A surface that mixes charged and nonpolar groups poses a double problem: a binder must cover the nonpolar patches while compensating any charges that it takes out of water. This site, on an isochorismatase-like domain-containing protein from Pseudomonadota, was such a surface. Its helices displayed aspartates, glutamate and arginine alongside tyrosine, alanine and leucine.

Target sequence: MSSYVEGFTAPVSMSARTTALVVVDMQYASGSRDHGLGALLARQGTLDSAAYRFDRIDALLIPNIGRMLAAFRANGTHVVHVTVGSERPDYSDAPRHMRPFFEGTNNHAGTREHEIVDALKPLAGEPVFNKVTMGAFASTGIGAHLTSKGIREIIVTGVSTNNCVGMTGQEAADRGFGVVLASDASGTCSDLMQDAYENTFRRLWGRVATTAEIIAEIAQTTNAG

Starting minibinder, 89 residues: DLDDELDDLDDVDELDDSTAPRILRVAAIRIHEAVRRRMSDLPEEDLEEFFDAFKAVQRSGGNPEKIRRNFRKLLRIYRRLRRKHRRRQ

Predicted structure:
Amino acid sequence: MSSYVEGFTAPVSMSARTTALVVVDMQYASGSRDHGLGALLARQGTLDSAAYRFDRIDALLIPNIGRMLAAFRANGTHVVHVTVGSERPDYSDAPRHMRPFFEGTNNHAGTREHEIVDALKPLAGEPVFNKVTMGAFASTGIGAHLTSKGIREIIVTGVSTNNCVGMTGQEAADRGFGVVLASDASGTCSDLMQDAYENTFRRLWGRVATTAEIIAEIAQTTNAG
Amino acid sequence: DLDDELDDLDDVDELDDSTAPRILRVAAIRIHEAVRRRMSDLPEEDLEEFFDAFKAVQRSGGNPEKIRRNFRKLLRIYRRLRRKHRRRQ
């Protein structure tokens, strides 16, 4: 734990009334071995280069996000889903740095790859925001939605920790939201990158917590019926 | 519980060759997460040895013989660290 920033660590408390779960980019395009990125790498004989990513999704992300979804649906904590992908089949709406990834993973509205994986499928009434940018706030109405619901904190989960998840969390922090990065419900390409980003995030962006800690803290606030 | 599930994996040779890589890679991720979360205060040399063993499992790809060998080593190291961590508690 870093000693020189300890006094600058942002305190973030969570509450069922003011906190939203944000599930980022849990789509077939980059979250399945059999679609999009996984299928491309398999055809190239290089799927092992993404082994950490897909193993972590299977072992941690899907089960832990599922647990948070179940708990929060049961106690009324706000849940929001985010997808990434082009709205257009010609990808003309994609930012320069995102377009090759959308094209290479077949990720545009209407494809199977663009859909959220079945295990984490949104329920009716749960908002879904599609972004074309790395962070969700830059290209969606998620900020206005969260504000209209009285949300003051978000929990960011999904893929990838140091890309879409991290950027969304940082965008939220710079807009005045408290942010919790769910360490065992976010994932990226390697353990080195996961550790590096968690350490970056907890220094000045927000709080890092486990799924169990998040569920327990939210549950303690649900007796205010 | 992770430790209960790992006791069931003492004999990795009994796992089917077609499923062993997936099962053992998933187990390795969970072991790695447990060490990151609960044992980060152990000496750097112990943690370095552990993380090297974890990477060897990841580099095994889908090779059943290689992943069994590397997972046995990882599991042995993890159990040693767990005992050392418990004594410091």
């Amino acid at each position: 734990m870093s000693s020189y920033v300890e006094g600058f660590t942002a305190p973030v408390s969570m509450s069922a009334r003011t906190t939203a779960l944000v599930v980022v980019d849990m789509q077939y395009a980059s979250g399945s071995r059999d679609h999009g990125l996984g299928a491309l790498l398999a055809r190239q004989g290089t799927l092992d280069s993404a082994a950490y990513r897909f193993d972590r999704i299977d072992a941690l992300l899907i089960p832990n996000i599922g647990r948070m979804l179940a708990a929060f649906r049961a106690n009324g904590t706000h849940v929001v889903h985010v997808t990434v992908g082009s709205e257009r089949p010609d990808y003309s709406d994609a930012p320069r740095h995102m377009r090759p990834f959308f094209e290479g993973t077949n990720n545009h509205a209407g494809t199977r790859e663009h859909e959220i994986v079945d295990a984490l499928k949104p329920l009716a009434g749960e908002p879904v925001f599609n972004k074309v940018t790395m962070g969700a706030f830059a290209s969606t109405g998620i900020g206005a939605h969260l504000t209209s619901k009285g949300i003051r904190e978000i929990i960011v989960t999904g893929v990838s920790t140091n890309n879409c998840v991290g950027m969304t969390g940082q965008e939220a922090a710079d807009r005045g939201f408290g942010v919790v990065l769910a360490s065992d419900a976010s994932g990226t390409c390697s353990d080195l990158m996961q550790d590096a980003y968690e350490n970056t995030f907890r220094r000045l962006w927000g709080r890092v917590a486990t799924t169990a800690e998040i569920i327990a803290e939210i549950a303690q606030t649900t007796n205010a019926g | 519980d992770l430790d209960d599930e790992l006791d069931d994996l003492d004999d990795v040779d009994e796992l089917d060759d077609s499923t062993a890589p997936r099962i053992l890679r998933v187990a390795a991720i969970r072991i790695h997460e447990a060490v990151r979360r609960r044992m980060s205060d152990l000496p750097e040399e112990d943690l370095e040895e552990f993380f090297d063993a974890f990477k060897a499992v990841q580099r095994s790809g889908g090779n059943p013989e290689k992943i069994r060998r590397n997972f046995r080593k990882l599991l042995r190291i993890y159990r040693r660290l767990r005992r050392k961590h418990r004594r410091r508690q």

All structures and outcomes described here were computed predictions, judged at the interface, and none was measured.

The binder met the target mainly through helix 2. Binder V26 and I29 supplied nonpolar contacts, H32 lay against target D191, and R25, E33, R36 and R37 formed salt bridges. From helix 3, F54 touched target Y52 and K55 paired with target D191. Each candidate was made from the best design so far, called the parent, and compared with it.

## Candidate 1: E33V

Carrying E33V, the binder was predicted to attach far less firmly. In the parent, this helix 2 glutamate formed a salt bridge with target R56 and rested against target L60. Valine is shorter and uncharged, so loss of the ion pair was a plausible cause, although the candidate could not be placed reliably on the target. E33 was retained.

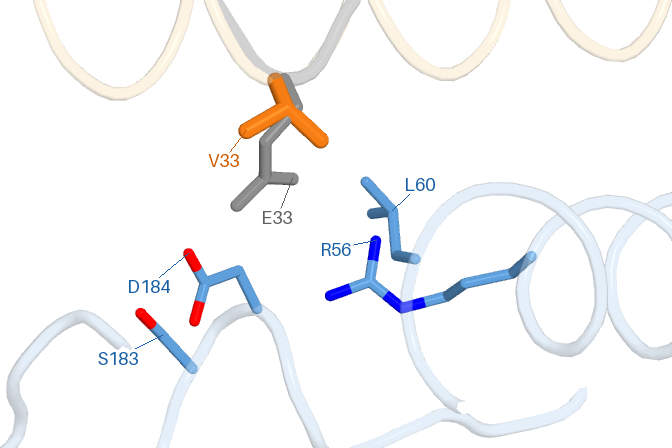
E33V laid onto the parent's pose, with the old side chain in gray, the new one in orange, and target R56, L60, S183 and D184 in blue. Each close-up shows one of several predicted models, with close polar atoms joined by dashes; the text goes by what most predictions agree on, which may be fewer bonds.

## Candidate 2: R22H

R22H, placed in the parent, left predicted binding about where it was. The helix 2 arginine had stood near the like charge of target R33, whereas histidine lay against target D58. Relieving that repulsion apparently counted for little, perhaps because water already screened it. The replacement was not kept.

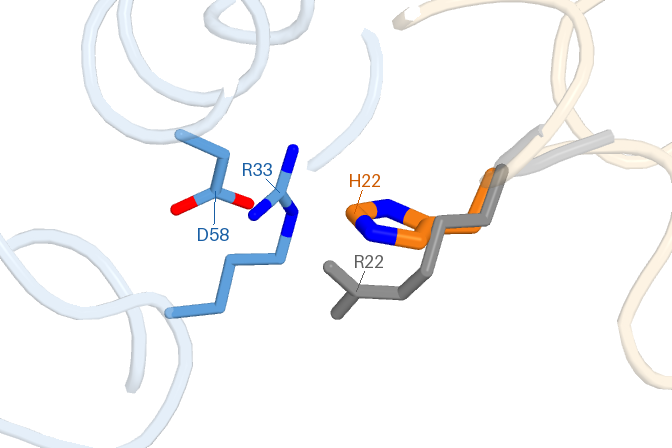
R22H with target R33 and D58.

## Candidate 3: H32N

Against the parent, H32N was predicted to make a better binder. Histidine at this helix 2 position had simply rested on target D191, but asparagine formed a hydrogen bond to it. A compact amide is a good donor to a carboxylate, which probably explained the gain. Nearby, binder R36 acquired packing and a salt bridge with D191 while giving up its bridge to target E198. This candidate became the parent.

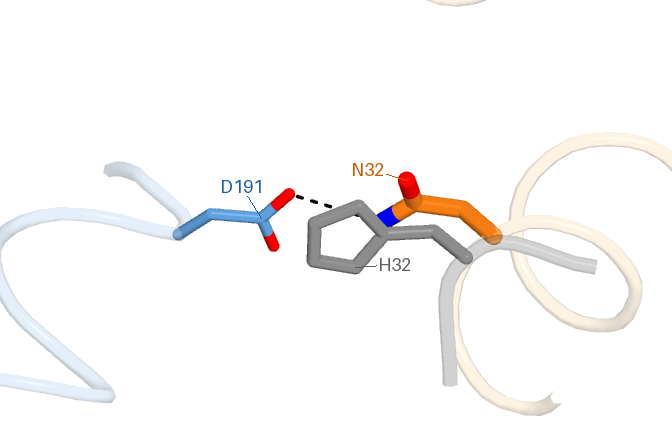
H32N beside target D191.

## Candidate 4: V26A

In this binder, V26A did not appreciably alter computed binding. The helix 2 valine had packed against target A59, which the smaller alanine only grazed. That contact therefore seemed to contribute little. The parent kept V26.

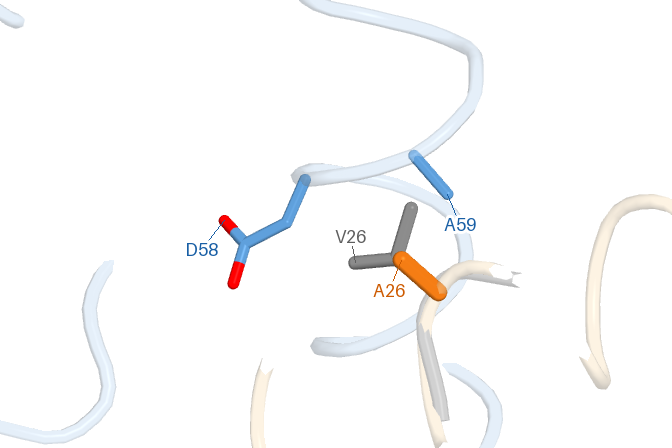
V26A with target D58 and A59.

## Candidate 5: N32L

With N32L in place, the binder was predicted to underperform the parent. Leucine still touched target D191 but could not hydrogen-bond to it. Because leucine resembles asparagine in shape, the comparison suggested that polarity mattered here. Elsewhere, binder E33 approached the like charge of target D184, and binder R22 paired with target D58 while nearing target R33. N32 stayed.

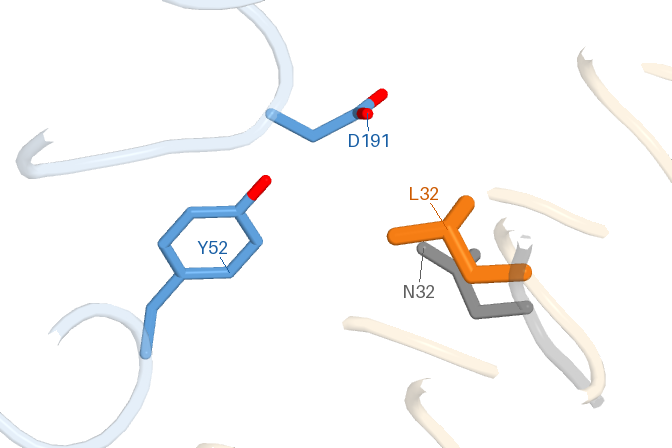
N32L with target Y52 and D191.

## Candidate 6: Q58W

The binder with Q58W was a weaker predicted hit than the parent. In the parent, this helix 3 glutamine lay against target Y52 and formed hydrogen bonds to the Y52 backbone and to target D55. Tryptophan covered target A51, Y52 and D55 but made neither bond, and among other shifts binder R25 lost its packing on D55. The larger surface apparently could not substitute for the fit of a slim, polar amide. The replacement was discarded.

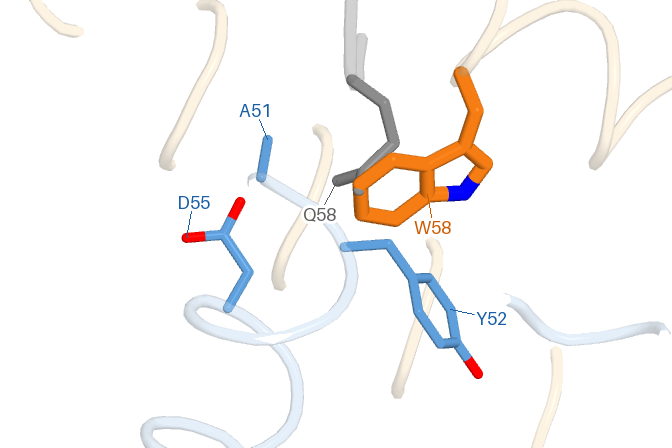
Q58W with target A51, Y52 and D55.

## Candidate 7: Q58V

Carrying Q58V, the binder was expected to hold the target far less firmly. Valine made no lasting target contact, so glutamine's hydrogen bonds and packing both disappeared. The binder also shifted on the target, and its I29 lost contact with target A59. A short, branched side chain probably lacked the reach and polarity to steady helix 3. The parent was unchanged.

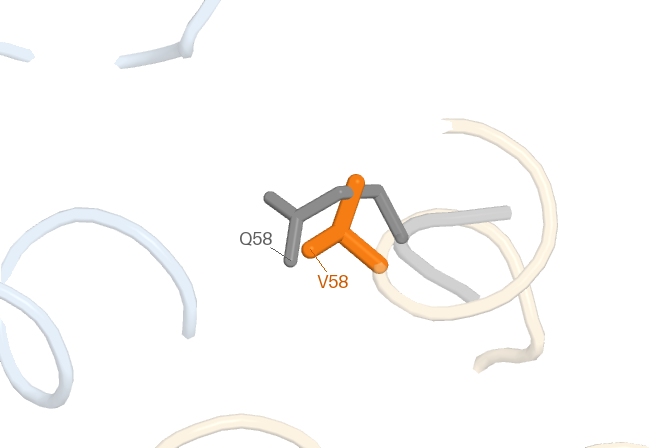
Q58V, with the parent binder laid onto the new pose.

## Candidate 8: F54E

F54E, introduced into the parent, shifted predicted binding sharply for the worse. The helix 3 phenylalanine had packed against target Y52, whereas glutamate found no stable partner. Packing was also lost between binder R25 and target D55, and between binder I29 and target R56. The likely cost was removal of a nonpolar neighbor for the tyrosine, perhaps compounded by adding negative charge near an acidic surface. F54 was retained.

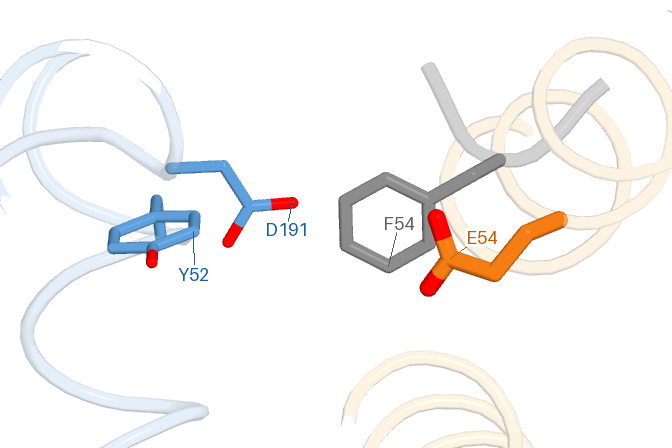
F54E with target Y52 and D191.

## Candidate 9: E33V

Against the parent that now carried H32N, E33V was predicted to give a poorer binder. The salt bridge to target R56 was gone, and valine scarcely reached target L60. Binder R36 no longer sat near the like charge of R56, but any relief was evidently insufficient. Losses in both backgrounds pointed to a need for a carboxylate opposite R56, and E33 stayed.

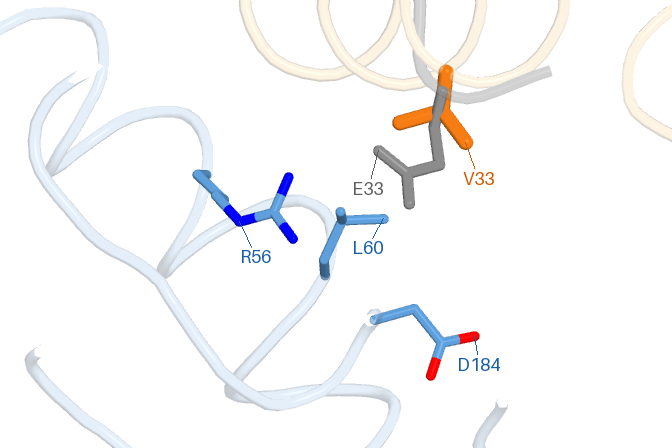
E33V with target R56, L60 and D184.

## Candidate 10: I29M

In this binder, I29M boosted predicted binding. Isoleucine, in the middle of the helix 2 binding face, had touched target Y52, D55, R56, A59 and L60. Methionine touched the same residues, so the contacts alone did not explain the gain. Its flexible, unbranched chain may have conformed better to that surface. This candidate became the parent.

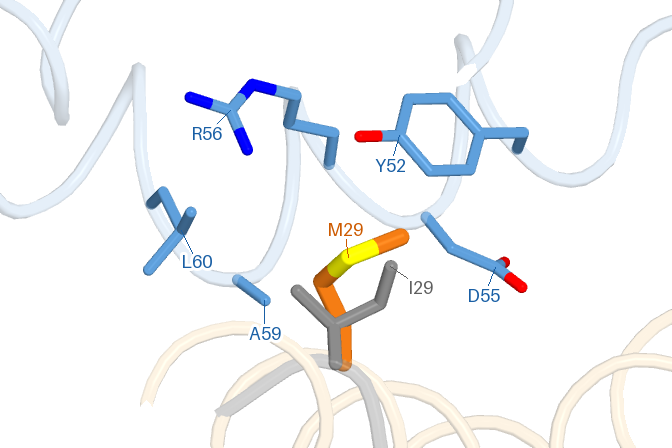
I29M among target Y52, D55, R56, A59 and L60.

## Candidate 11: Q58R

With Q58R in place, the binder was computed to fall short of the parent. In this parent, glutamine packed against target Y52 without its earlier hydrogen bonds. Arginine preserved that packing, but binder F54 lost its own contact with Y52. The longer, charged side chain may have disturbed its neighbor, suggesting that glutamine's value lay partly in its size. Q58 was kept.

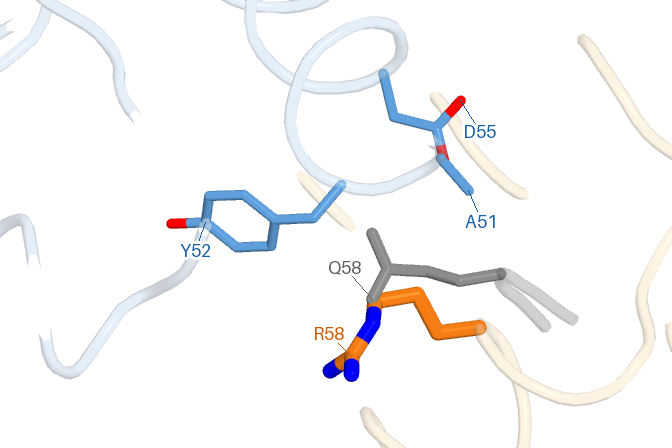
Q58R with target A51, Y52 and D55.

## Candidate 12: V26A

The binder with V26A, now alongside M29, was a predicted hit comparable to the parent. Alanine maintained the contact with target A59, and binder R30 gained a hydrogen bond to the A59 backbone, without net benefit. Position 26 again tolerated either small nonpolar residue, and the parent was unchanged.

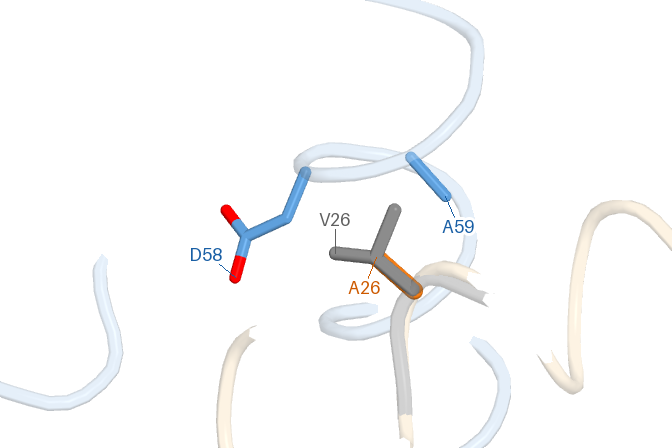
V26A beside target D58 and A59.

## Candidate 13: R25G

Carrying R25G, the binder was predicted to attach about as firmly as before. The helix 2 arginine had packed and formed a salt bridge with target D55, but it also lay near the positive target R33. Glycine only brushed D55. Attraction and repulsion may have been removed together, or this ion pair may have been worth little. R25 remained.

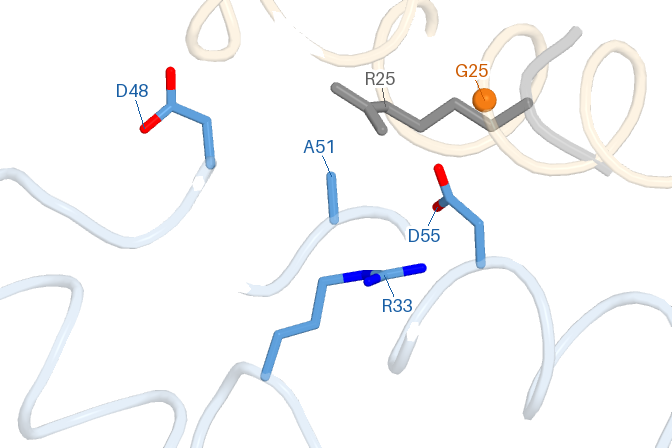
R25G with target R33, D48, A51 and D55.

## Candidate 14: I31M/K84A

I31M/K84A, placed in the parent, shifted modelled binding favorably. Neither position 31 in helix 2 nor position 84 in helix 4 made persistent target contact, before or after. Binder R25 gained a salt bridge to target D48, and binder R37 no longer lay near the like charge of target R202. The effect was presumably indirect and could not be assigned to either replacement alone. Both were carried into the new parent.

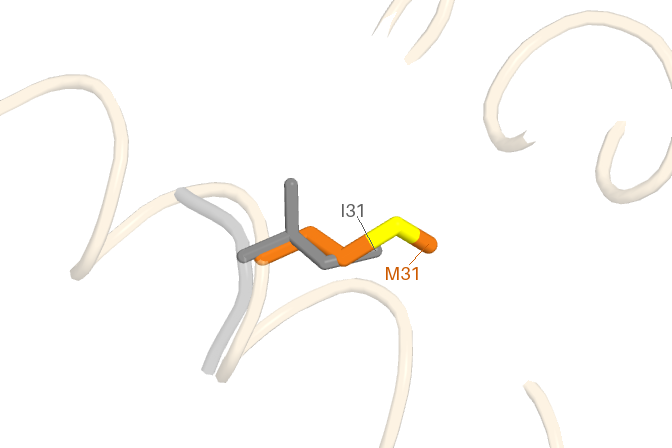
I31M in the binder, with no target residue close enough to be drawn.

## Candidate 15: E33D/Q58V

Against the parent, E33D/Q58V was predicted to leave a poorer binder. Aspartate kept the negative charge and the contact with target L60 but lost the salt bridge to target R56, probably because it is one methylene shorter. Valine touched target A51 in place of Y52, and the bridge from binder R25 to target D48 also disappeared. Q58V had been unfavorable alone in an earlier parent, so the separate cost of E33D remained unknown. Neither was kept.

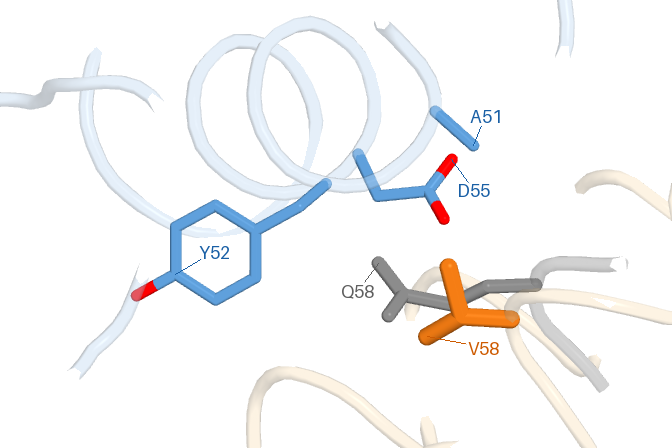
Q58V with target A51, Y52 and D55.

## Candidate 16: D1S

In this binder, D1S left predicted binding essentially unaltered. Neither aspartate nor serine at this terminal loop position engaged the target steadily. Binder R36 gained packing against target D195, with no evident benefit. The replacement was not adopted.

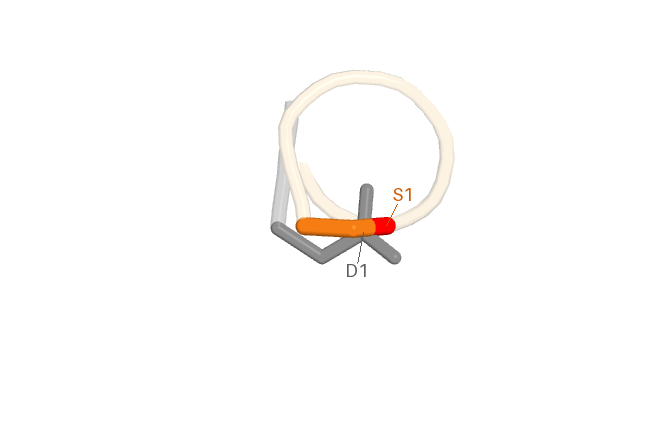
D1S in the binder, with no target residue close enough to be drawn.

## The resulting design

The best design was candidate 14, which carried I29M/I31M/H32N/K84A. It was predicted to bind far better than the starting design, and its interface was modelled with confidence.

Final sequence: DLDDELDDLDDVDELDDSTAPRILRVAAMRMNEAVRRRMSDLPEEDLEEFFDAFKAVQRSGGNPEKIRRNFRKLLRIYRRLRRAHRRRQ

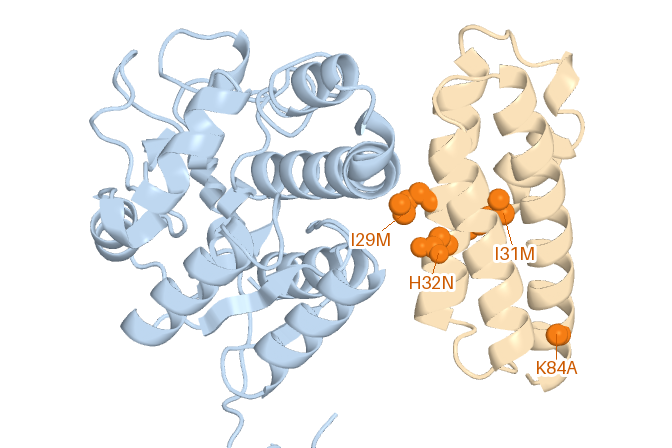
The final complex, with the target in pale blue, the binder in pale orange, and the side chains that differ from the start as orange spheres.

The predictions favored a binder whose helix 2 combined central nonpolar packing with well-matched polar groups. Methionine was preferred to isoleucine at position 29, against target Y52, D55, R56 and A59. Position 32 did best with a compact hydrogen-bond donor, asparagine, facing target D191, and position 33 with glutamate reaching target R56. Binder R36 and R37 paired with the acidic patch of target D191, D195 and E198, although neither was tested by replacement. On helix 3, the predictions favored aromatic F54 and the neutral amide of Q58, both against target Y52.

Binder positions 22, 25 and 26 tolerated the smaller residues tried, while M31 and A84 helped as a pair without steady target contact. The changes to avoid, according to the predictions, were nonpolar residues in place of N32 or E33, an acid in place of F54, and bulkier or shorter substitutes for Q58.